# Reading a nanobody interface with MLP328, swap by swap

The target is MLP-like protein 328 (MLP328) from Arabidopsis thaliana: MATSGTYVTEVPLKGSAEKHYKRWRSENHLFPDAIGHHIQGVTIHDGEWDSHGAIKIWNYTCDGKPEVFKERREIDDENMAVTFRGLEGHVMEQLKVYDVIFQFIQKSPDDIICKITMIWEKQNDDMPEPSNYMKFVKSLAADMDDHVLKA

The starting binder is a 123-residue nanobody: AVQLQASGGGFVQPGGSLRLSCAASGFTFDEYAMGWFRQAPGKEREFVSAISWTGDNTYYADSVKGRFTISRDNSKNTVYLQMNSLRAEDTATYYCAADDYIHIGIYDQYEYWGQGTQVTVSS

Computed backbone of the complex, before any changes:
């Protein structure tokens, strides 16, 4: 029997929710220079950098292992949220559903919360839960904080 | 040493109310998500409710939505579960749990677990 679940966390960030959102929504090409120990490359497979429905391929290192991930993104400008829907990659050998939502919420003039929601389903009961991927995406949001222009 | 001490259980008639408390020590409470789970005899442990470390995001199982309210007081390192309109099927041992992030529909993945408090709903 396949096991599924949802993880939710909040990462405190500084500055402007709009600028953080723009980085994740439209500027993924800046990730390797900013957080290259995590993300070694991002390329467009289909669409544009800022397109709803664009497909991008990520080359990253998680737990010391280089991996590849292909996702289709959904853009929700009203809520400053971007969803990465898993299509292919190392993670998809373990999971048949892997969707990650990053939402940026302005709490005060200089304080933001990045709400991260991970929706997942294992390929089968033998697969591990994706707790390491949740830890990884939390660290991406936290480490990108210093590289986004502050207000 | 980490401790999660659940209390407030007891006997109550259908339609009644109880308030559970879970006092935490031995970790940085205001950096942890908290959850309530329950287990009836002969059944698997099931998710009841969870609350984010900020307190801004709350989640409930469908079976308790509208009747139960989770809250937390970070100054007292305590999470609460207000249980209203109790039914016989709410009878279970209730456990609090803590982890870096909220887990919904997941067994045994929370980092820390309390020993539980018994709730019995019977006429």
């Amino acid at each position: 029997m396949a096991t599924s679940g949802t993880y939710v966390t909040e990462v405190p960030l500084k500055g402007s929710a709009e600028k953080h959102y723009k980085r994740w929504r439209s500027e993924n090409h800046l990730f390797p220079d900013a957080i290259g120990h995590h993300i070694q490359g991002v390329t467009i497979h289909d669409g544009e950098w800022d397109s709803h429905g664009a497909i991008k391929i990520w080359n990253y290192t998680c737990d010391g292992k280089p991996e590849v991930f292909k996702e289709r993104r959904e853009i929700d400008d009203e809520n400053m949220a971007v969803t990465f829907r898993g299509l292919e990659g190392h993670v998809m050998e373990q999971l048949k559903v892997y969707d990650v939502i990053f939402q940026f919420i302005q709490k005060s003039p200089d304080d933001i919360i990045c709400k991260i929601t991970m929706i997942w389903e294992k390929q089968n009961d033998d697969m591990p839960e994706p707790s390491n991927y949740m830890k990884f995406v939390k660290s991406l949001a936290a480490d990108m904080d210093d590289h986004v222009l502050k207000a | 040493a980490v401790q999660l001490q659940a209390s407030g259980g007891g006997f109550v008639q259908p339609g009644g109310s109880l308030r559970l408390s879970c006092a935490a020590s031995g970790f940085t409470f205001d950096e942890y998500a908290m959850g309530w789970f329950r287990q009836a005899p002969g059944k698997e442990r099931e998710f009841v409710s969870a609350i984010s470390w900020t307190g801004d995001n709350t989640y409930y199982a469908d079976s308790v939505k509208g009747r139960f309210t989770i809250s937390r007081d970070n100054s007292k390192n305590t999470v609460y579960l207000q249980m209203n309109s109790l039914r016989a099927e709410d009878t279970a041992t209730y456990y609090c749990a803590a982890d870096d992030y909220i887990h919904i529909g997941i067994y045994d993945q929370y980092e820390y677990w309390g020993q539980g408090t018994q709730v019995t709903v019977s006429s």

The site centers on the target strand from Ser4 to Pro12. The binder's CDR3 loop pairs with its backbone and reaches toward a neighboring helix, while CDR2 gathers hydrogen bonds around the target's Glu10.

All structures and binding effects here are computed, not measured in a lab. Residues are numbered sequentially along each chain, without an antibody scheme. Each mutant is compared with the running best, initially the starting binder.

## 1. Gln109Asn

Q: In CDR3, Gln109 rests against the target's Glu129. Is binding impaired by Gln109Asn?

A: No, it's predicted to be preserved, and the running best stays. The shorter amide keeps the contact and adds a hydrogen bond to Glu129. Other hydrogen bonds appear, but the binder's Ile106 loses its packing, so gains and losses may cancel.

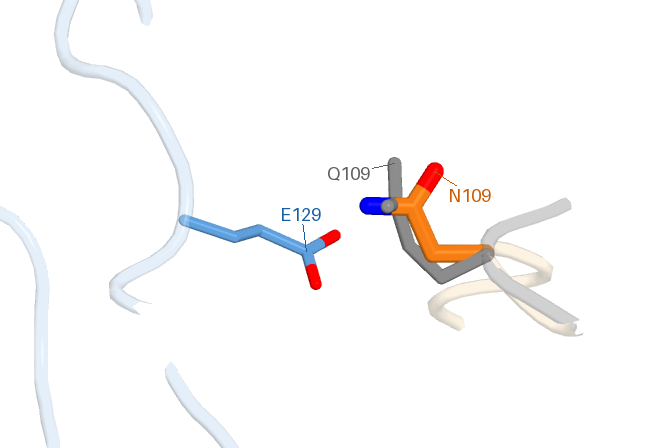
Gln109Asn beside target Glu129, with the old side chain gray, the new one orange and the target blue. Throughout, dashed lines are the polar contacts of just the one model drawn; the text follows the consensus of the predictions, so the two can differ.

## 2. Tyr101Met

Q: CDR3's Tyr101 lies against target Tyr7, Thr9 and Met134. Is Tyr101Met a neutral change for binding?

A: No, it's computed to be detrimental. The mutant has no reliable placement on the target. Flexible methionine may be a poor substitute for a flat ring.

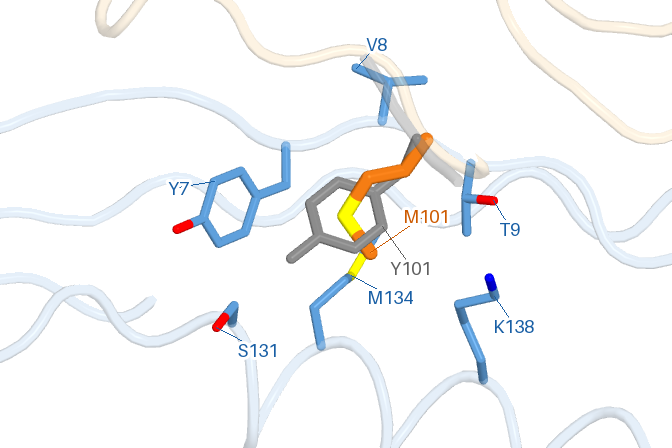
Tyr101Met with target residues including Tyr7, Thr9 and Met134.

## 3. Tyr101His

Q: Does binding survive intact when Tyr101His replaces that same tyrosine with a smaller ring?

A: No, predicted binding weakens. The bound arrangement is uncertain, but histidine is plausibly too small or too polar for this patch.

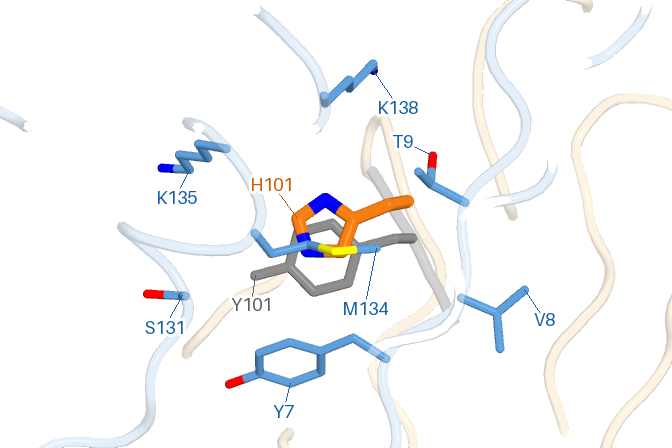
Tyr101His with target residues including Tyr7, Thr9 and Met134.

## 4. Tyr101Trp

Q: Tyr101Trp changes the ring facing target Tyr7, Thr9 and Met134 again. What's the verdict: a help, a hindrance or neither?

A: A large predicted help, and this becomes the running best. Trp101 keeps those contacts and extends to Ser131, Lys135 and Lys138 on the target helix. Its broad indole probably spans strand and helix better than tyrosine, histidine or methionine can.

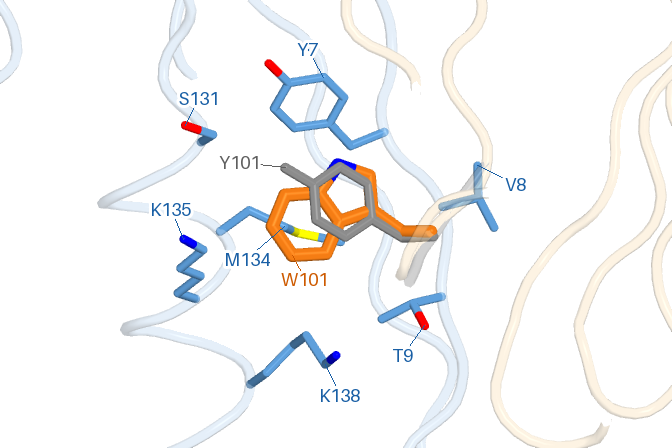
Tyr101Trp with target residues including Tyr7, Thr9, Ser131, Met134, Lys135 and Lys138.

## 5. Trp101Leu and Ile102Gln

Q: Beside the bridging Trp101, the binder's Ile102 touches target Val8 and shares a backbone hydrogen bond with it. Is the Trp101Leu plus Ile102Gln mutant a weaker or stronger partner?

A: Much weaker, the prediction suggests, with no dependable bound structure. Leucine offers less surface and glutamine puts a polar group by a nonpolar valine, so either swap could be responsible.

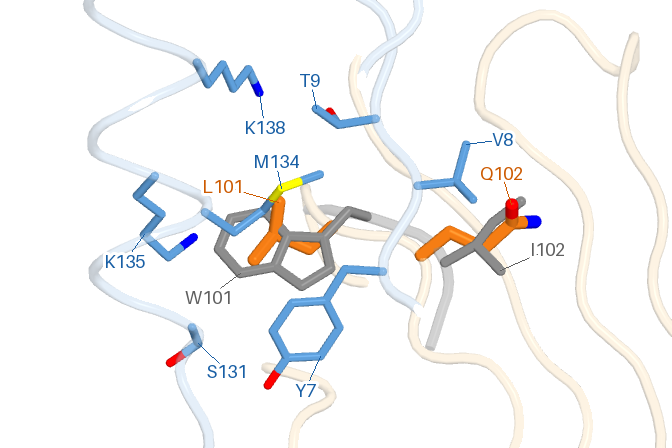
Trp101Leu and Ile102Gln with target residues including Tyr7, Val8 and Met134.

## 6. His103Lys and Gly105Thr

Q: In CDR3, His103 leans on target Tyr7, and Gly105 grazes target Ser4 and Gly5. Could His103Lys with Gly105Thr give a tighter hold?

A: No, the modelled hold is looser. Lys103 still meets Tyr7, and Thr105 hydrogen-bonds to the target backbone at Ser4, Gly5 and Thr6. These contacts don't explain the loss.

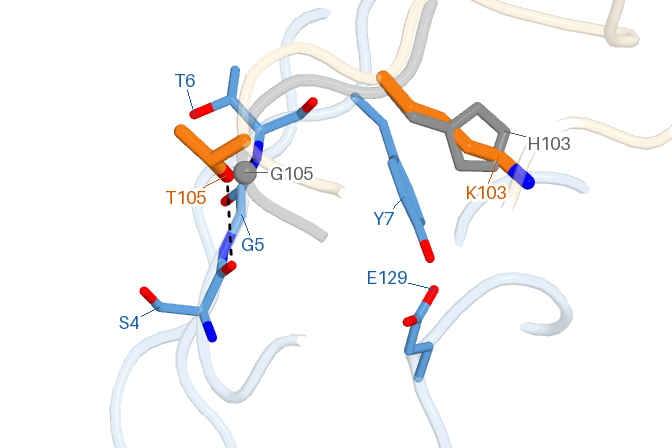
His103Lys and Gly105Thr with target Ser4, Gly5, Thr6, Tyr7 and Glu129.

## 7. Ile102Phe

Q: The binder's Ile102 both pairs with and nestles against target Val8. Is binding impaired by Ile102Phe?

A: Yes, severely in the prediction, and no trustworthy pose emerges. Branched isoleucine suits a strand, whereas the bulkier ring may crowd Val8 and upset the backbone pairing.

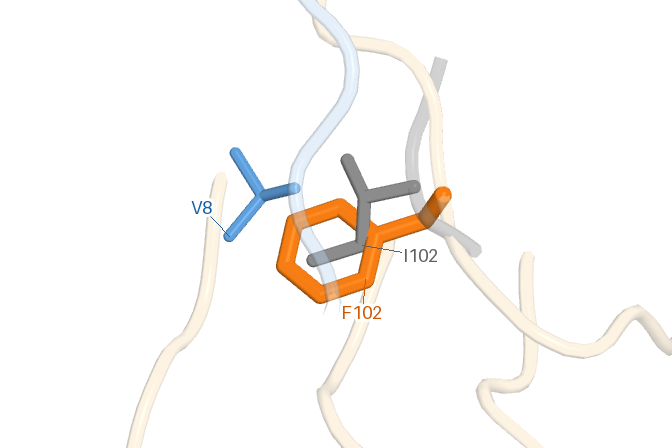
Ile102Phe beside target Val8.

## 8. His103Arg and Ile104Leu

Q: The binder's His103 contacts target Tyr7, while its Ile104 makes a backbone hydrogen bond with target Thr6. Is His103Arg with Ile104Leu a neutral change?

A: No, it's predicted to be beneficial, and both swaps join the running best. Arg103 keeps the Tyr7 contact and adds a salt bridge to target Glu129, which lysine does not make in mutant 6. Leu104 keeps the backbone bond and now fits against Thr6. Either gain could account for the improvement.

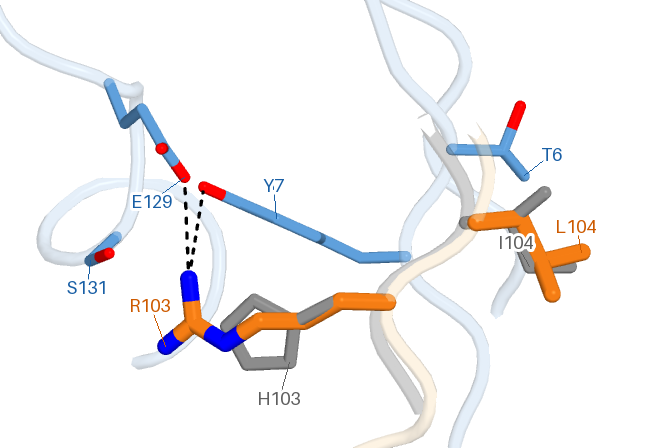
His103Arg and Ile104Leu with target Thr6, Tyr7, Glu129 and Ser131.

## 9. Trp101Leu and Gly105Thr

Q: The binder's Trp101 spans strand and helix, while its Gly105 only brushes target Ser4. Does binding survive Trp101Leu plus Gly105Thr intact?

A: No, computed binding weakens sharply, leaving the pose unresolved. Losing the indole is a likely cause, given the other results at 101, though Thr105 also appears in the weaker mutant 6.

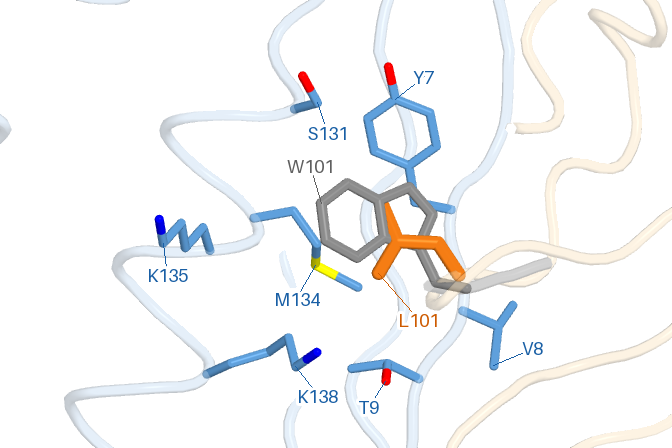
Trp101Leu with target residues including Tyr7, Met134 and Lys138.

## 10. Arg103Tyr and Leu104Ile

Q: The binder's Arg103 engages target Tyr7 and Glu129, and its Leu104 lies along target Thr6. Is Arg103Tyr with Leu104Ile a help, a hindrance or neither?

A: A major predicted hindrance, with no clear bound arrangement. Isoleucine at 104 is tolerated in earlier designs, so suspicion falls on Tyr103, which is bulky and cannot form the salt bridge.

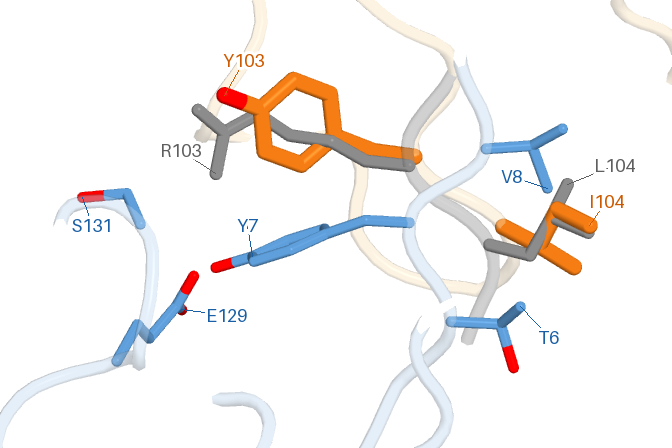
Arg103Tyr and Leu104Ile with target residues including Thr6, Tyr7 and Glu129.

## 11. Thr54Ser, Asn57Thr and Ile106Ser

Q: CDR2's Thr54 and Asn57 hydrogen-bond to target Glu10, and Asn57 also to target Lys115. CDR3's Ile106 sits against target Trp120 and Glu129. Do Thr54Ser, Asn57Thr and Ile106Ser make a weaker or stronger partner?

A: Much stronger, by prediction, and all three enter the running best. Ser54 and Thr57 keep the Glu10 bonds, though some packing and the link from 57 to Lys115 go. Ser106 still touches Trp120 and now hydrogen-bonds to Glu129. A hydroxyl may suit that acidic neighbor better than a hydrocarbon does, but the three contributions can't be separated.

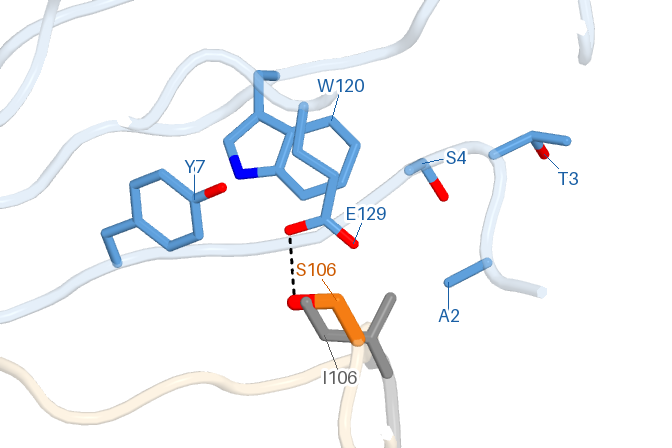
Ile106Ser with target residues including Trp120 and Glu129.

## 12. Thr57Arg, Trp101Gly and Asp108Tyr

Q: On the binder, Thr57 bonds to target Glu10, Trp101 covers the strand and helix patch, and CDR3's Asp108 sits near the similarly charged target Glu129. Could Thr57Arg, Trp101Gly and Asp108Tyr tighten the hold?

A: No, the expected hold is far looser, and the binder can't be placed with confidence. Removing the whole side chain at 101 probably outweighs any relief of charge repulsion, though the two bulky newcomers may also hurt.

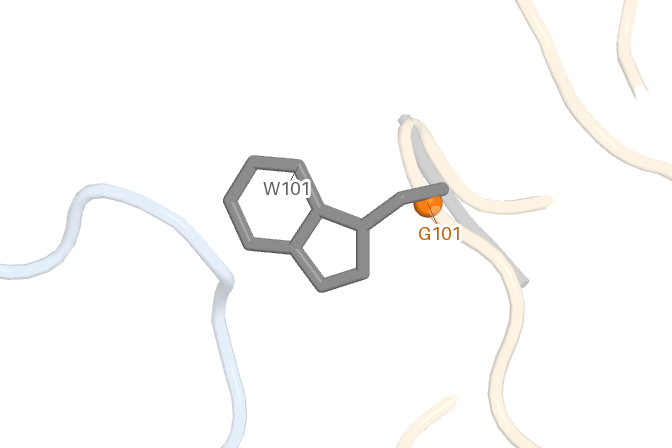
Trp101Gly, with the old binder laid onto the new pose and no target residue near enough to draw.

## 13. Leu104Asn

Q: The binder's Leu104 meets target Thr6 through packing and a backbone hydrogen bond. Is binding impaired by Leu104Asn?

A: Yes, it's predicted to be impaired. Asn104 keeps the bond but loses the packing, which suggests that nonpolar contact matters here. An extra hydrogen bond from binder Trp53 to target Glu10 apparently doesn't compensate.

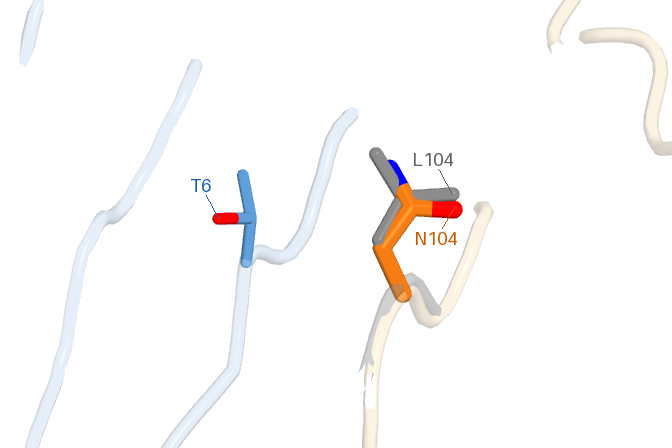
Leu104Asn beside target Thr6.

## 14. Tyr59Ala and Asp100Lys

Q: CDR2's Tyr59 rests on target Val8, and CDR3's Asp100 skims target Thr9 and Lys138. Is Tyr59Ala with Asp100Lys neutral for binding?

A: Yes, about neutral as modelled, so the running best stands. Ala59 makes no lasting contact, and Lys100 hardly reaches Thr9. Among other shifts, binder Thr57 settles against Val8 and binder Asp56 against target Ile113, perhaps making up for the missing ring.

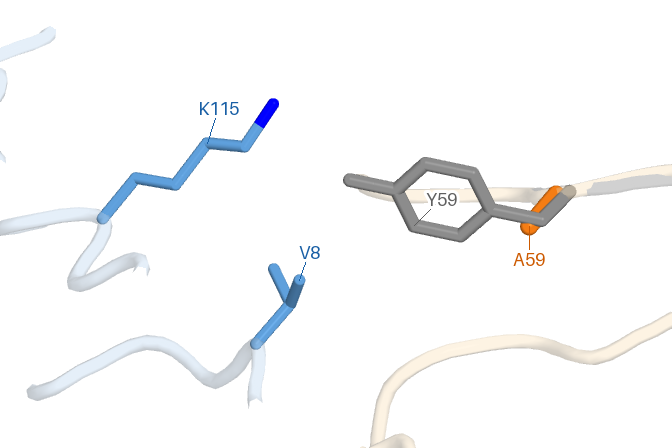
Tyr59Ala with target Val8 and Lys115.

## What MLP328 wants from a binder

The overall best is mutant 11, carrying Thr54Ser, Asn57Thr, Tyr101Trp, His103Arg, Ile104Leu and Ile106Ser. It is predicted to bind far better than the start, with a confidently modelled interface.

Its sequence is: AVQLQASGGGFVQPGGSLRLSCAASGFTFDEYAMGWFRQAPGKEREFVSAISWSGDTTYYADSVKGRFTISRDNSKNTVYLQMNSLRAEDTATYYCAADDWIRLGSYDQYEYWGQGTQVTVSS

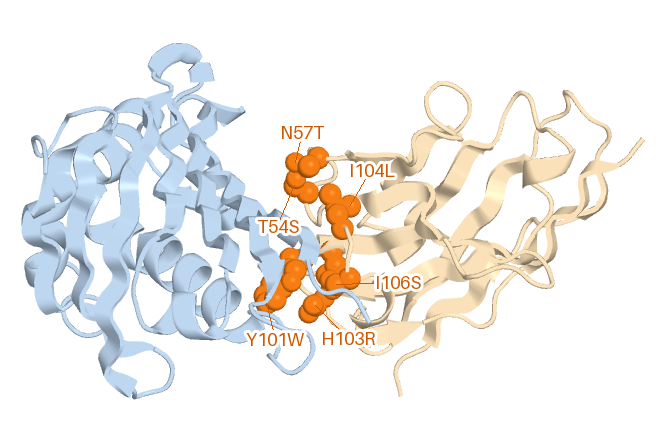
The final complex, with the target pale blue, the binder pale orange and side chains that differ from the start as orange spheres.

The predictions favor a CDR3 that pairs its backbone with target Thr6 and Val8 and lays tryptophan at 101 across strand and helix. That tryptophan is the only gain traced to a single swap. Aliphatic side chains suit the paired positions, with isoleucine at 102 and leucine at 104.

Around this core, the favored design gives the target's acidic residues polar partners: Arg103 and Ser106 for Glu129, and the small hydroxyl side chains of Ser52, Ser54 and Thr57 for Glu10. The binder's Trp53 also covers target Glu10 and Pro12, and its Asp56 forms a salt bridge with target Lys107.

Binder positions 59, 100 and 109 tolerate the swaps tried. The predictions argue against smaller residues at 101, phenylalanine at 102 and asparagine at 104. They also cast doubt on glutamine at 102, lysine or tyrosine at 103 and threonine at 105, though these appear only alongside other swaps.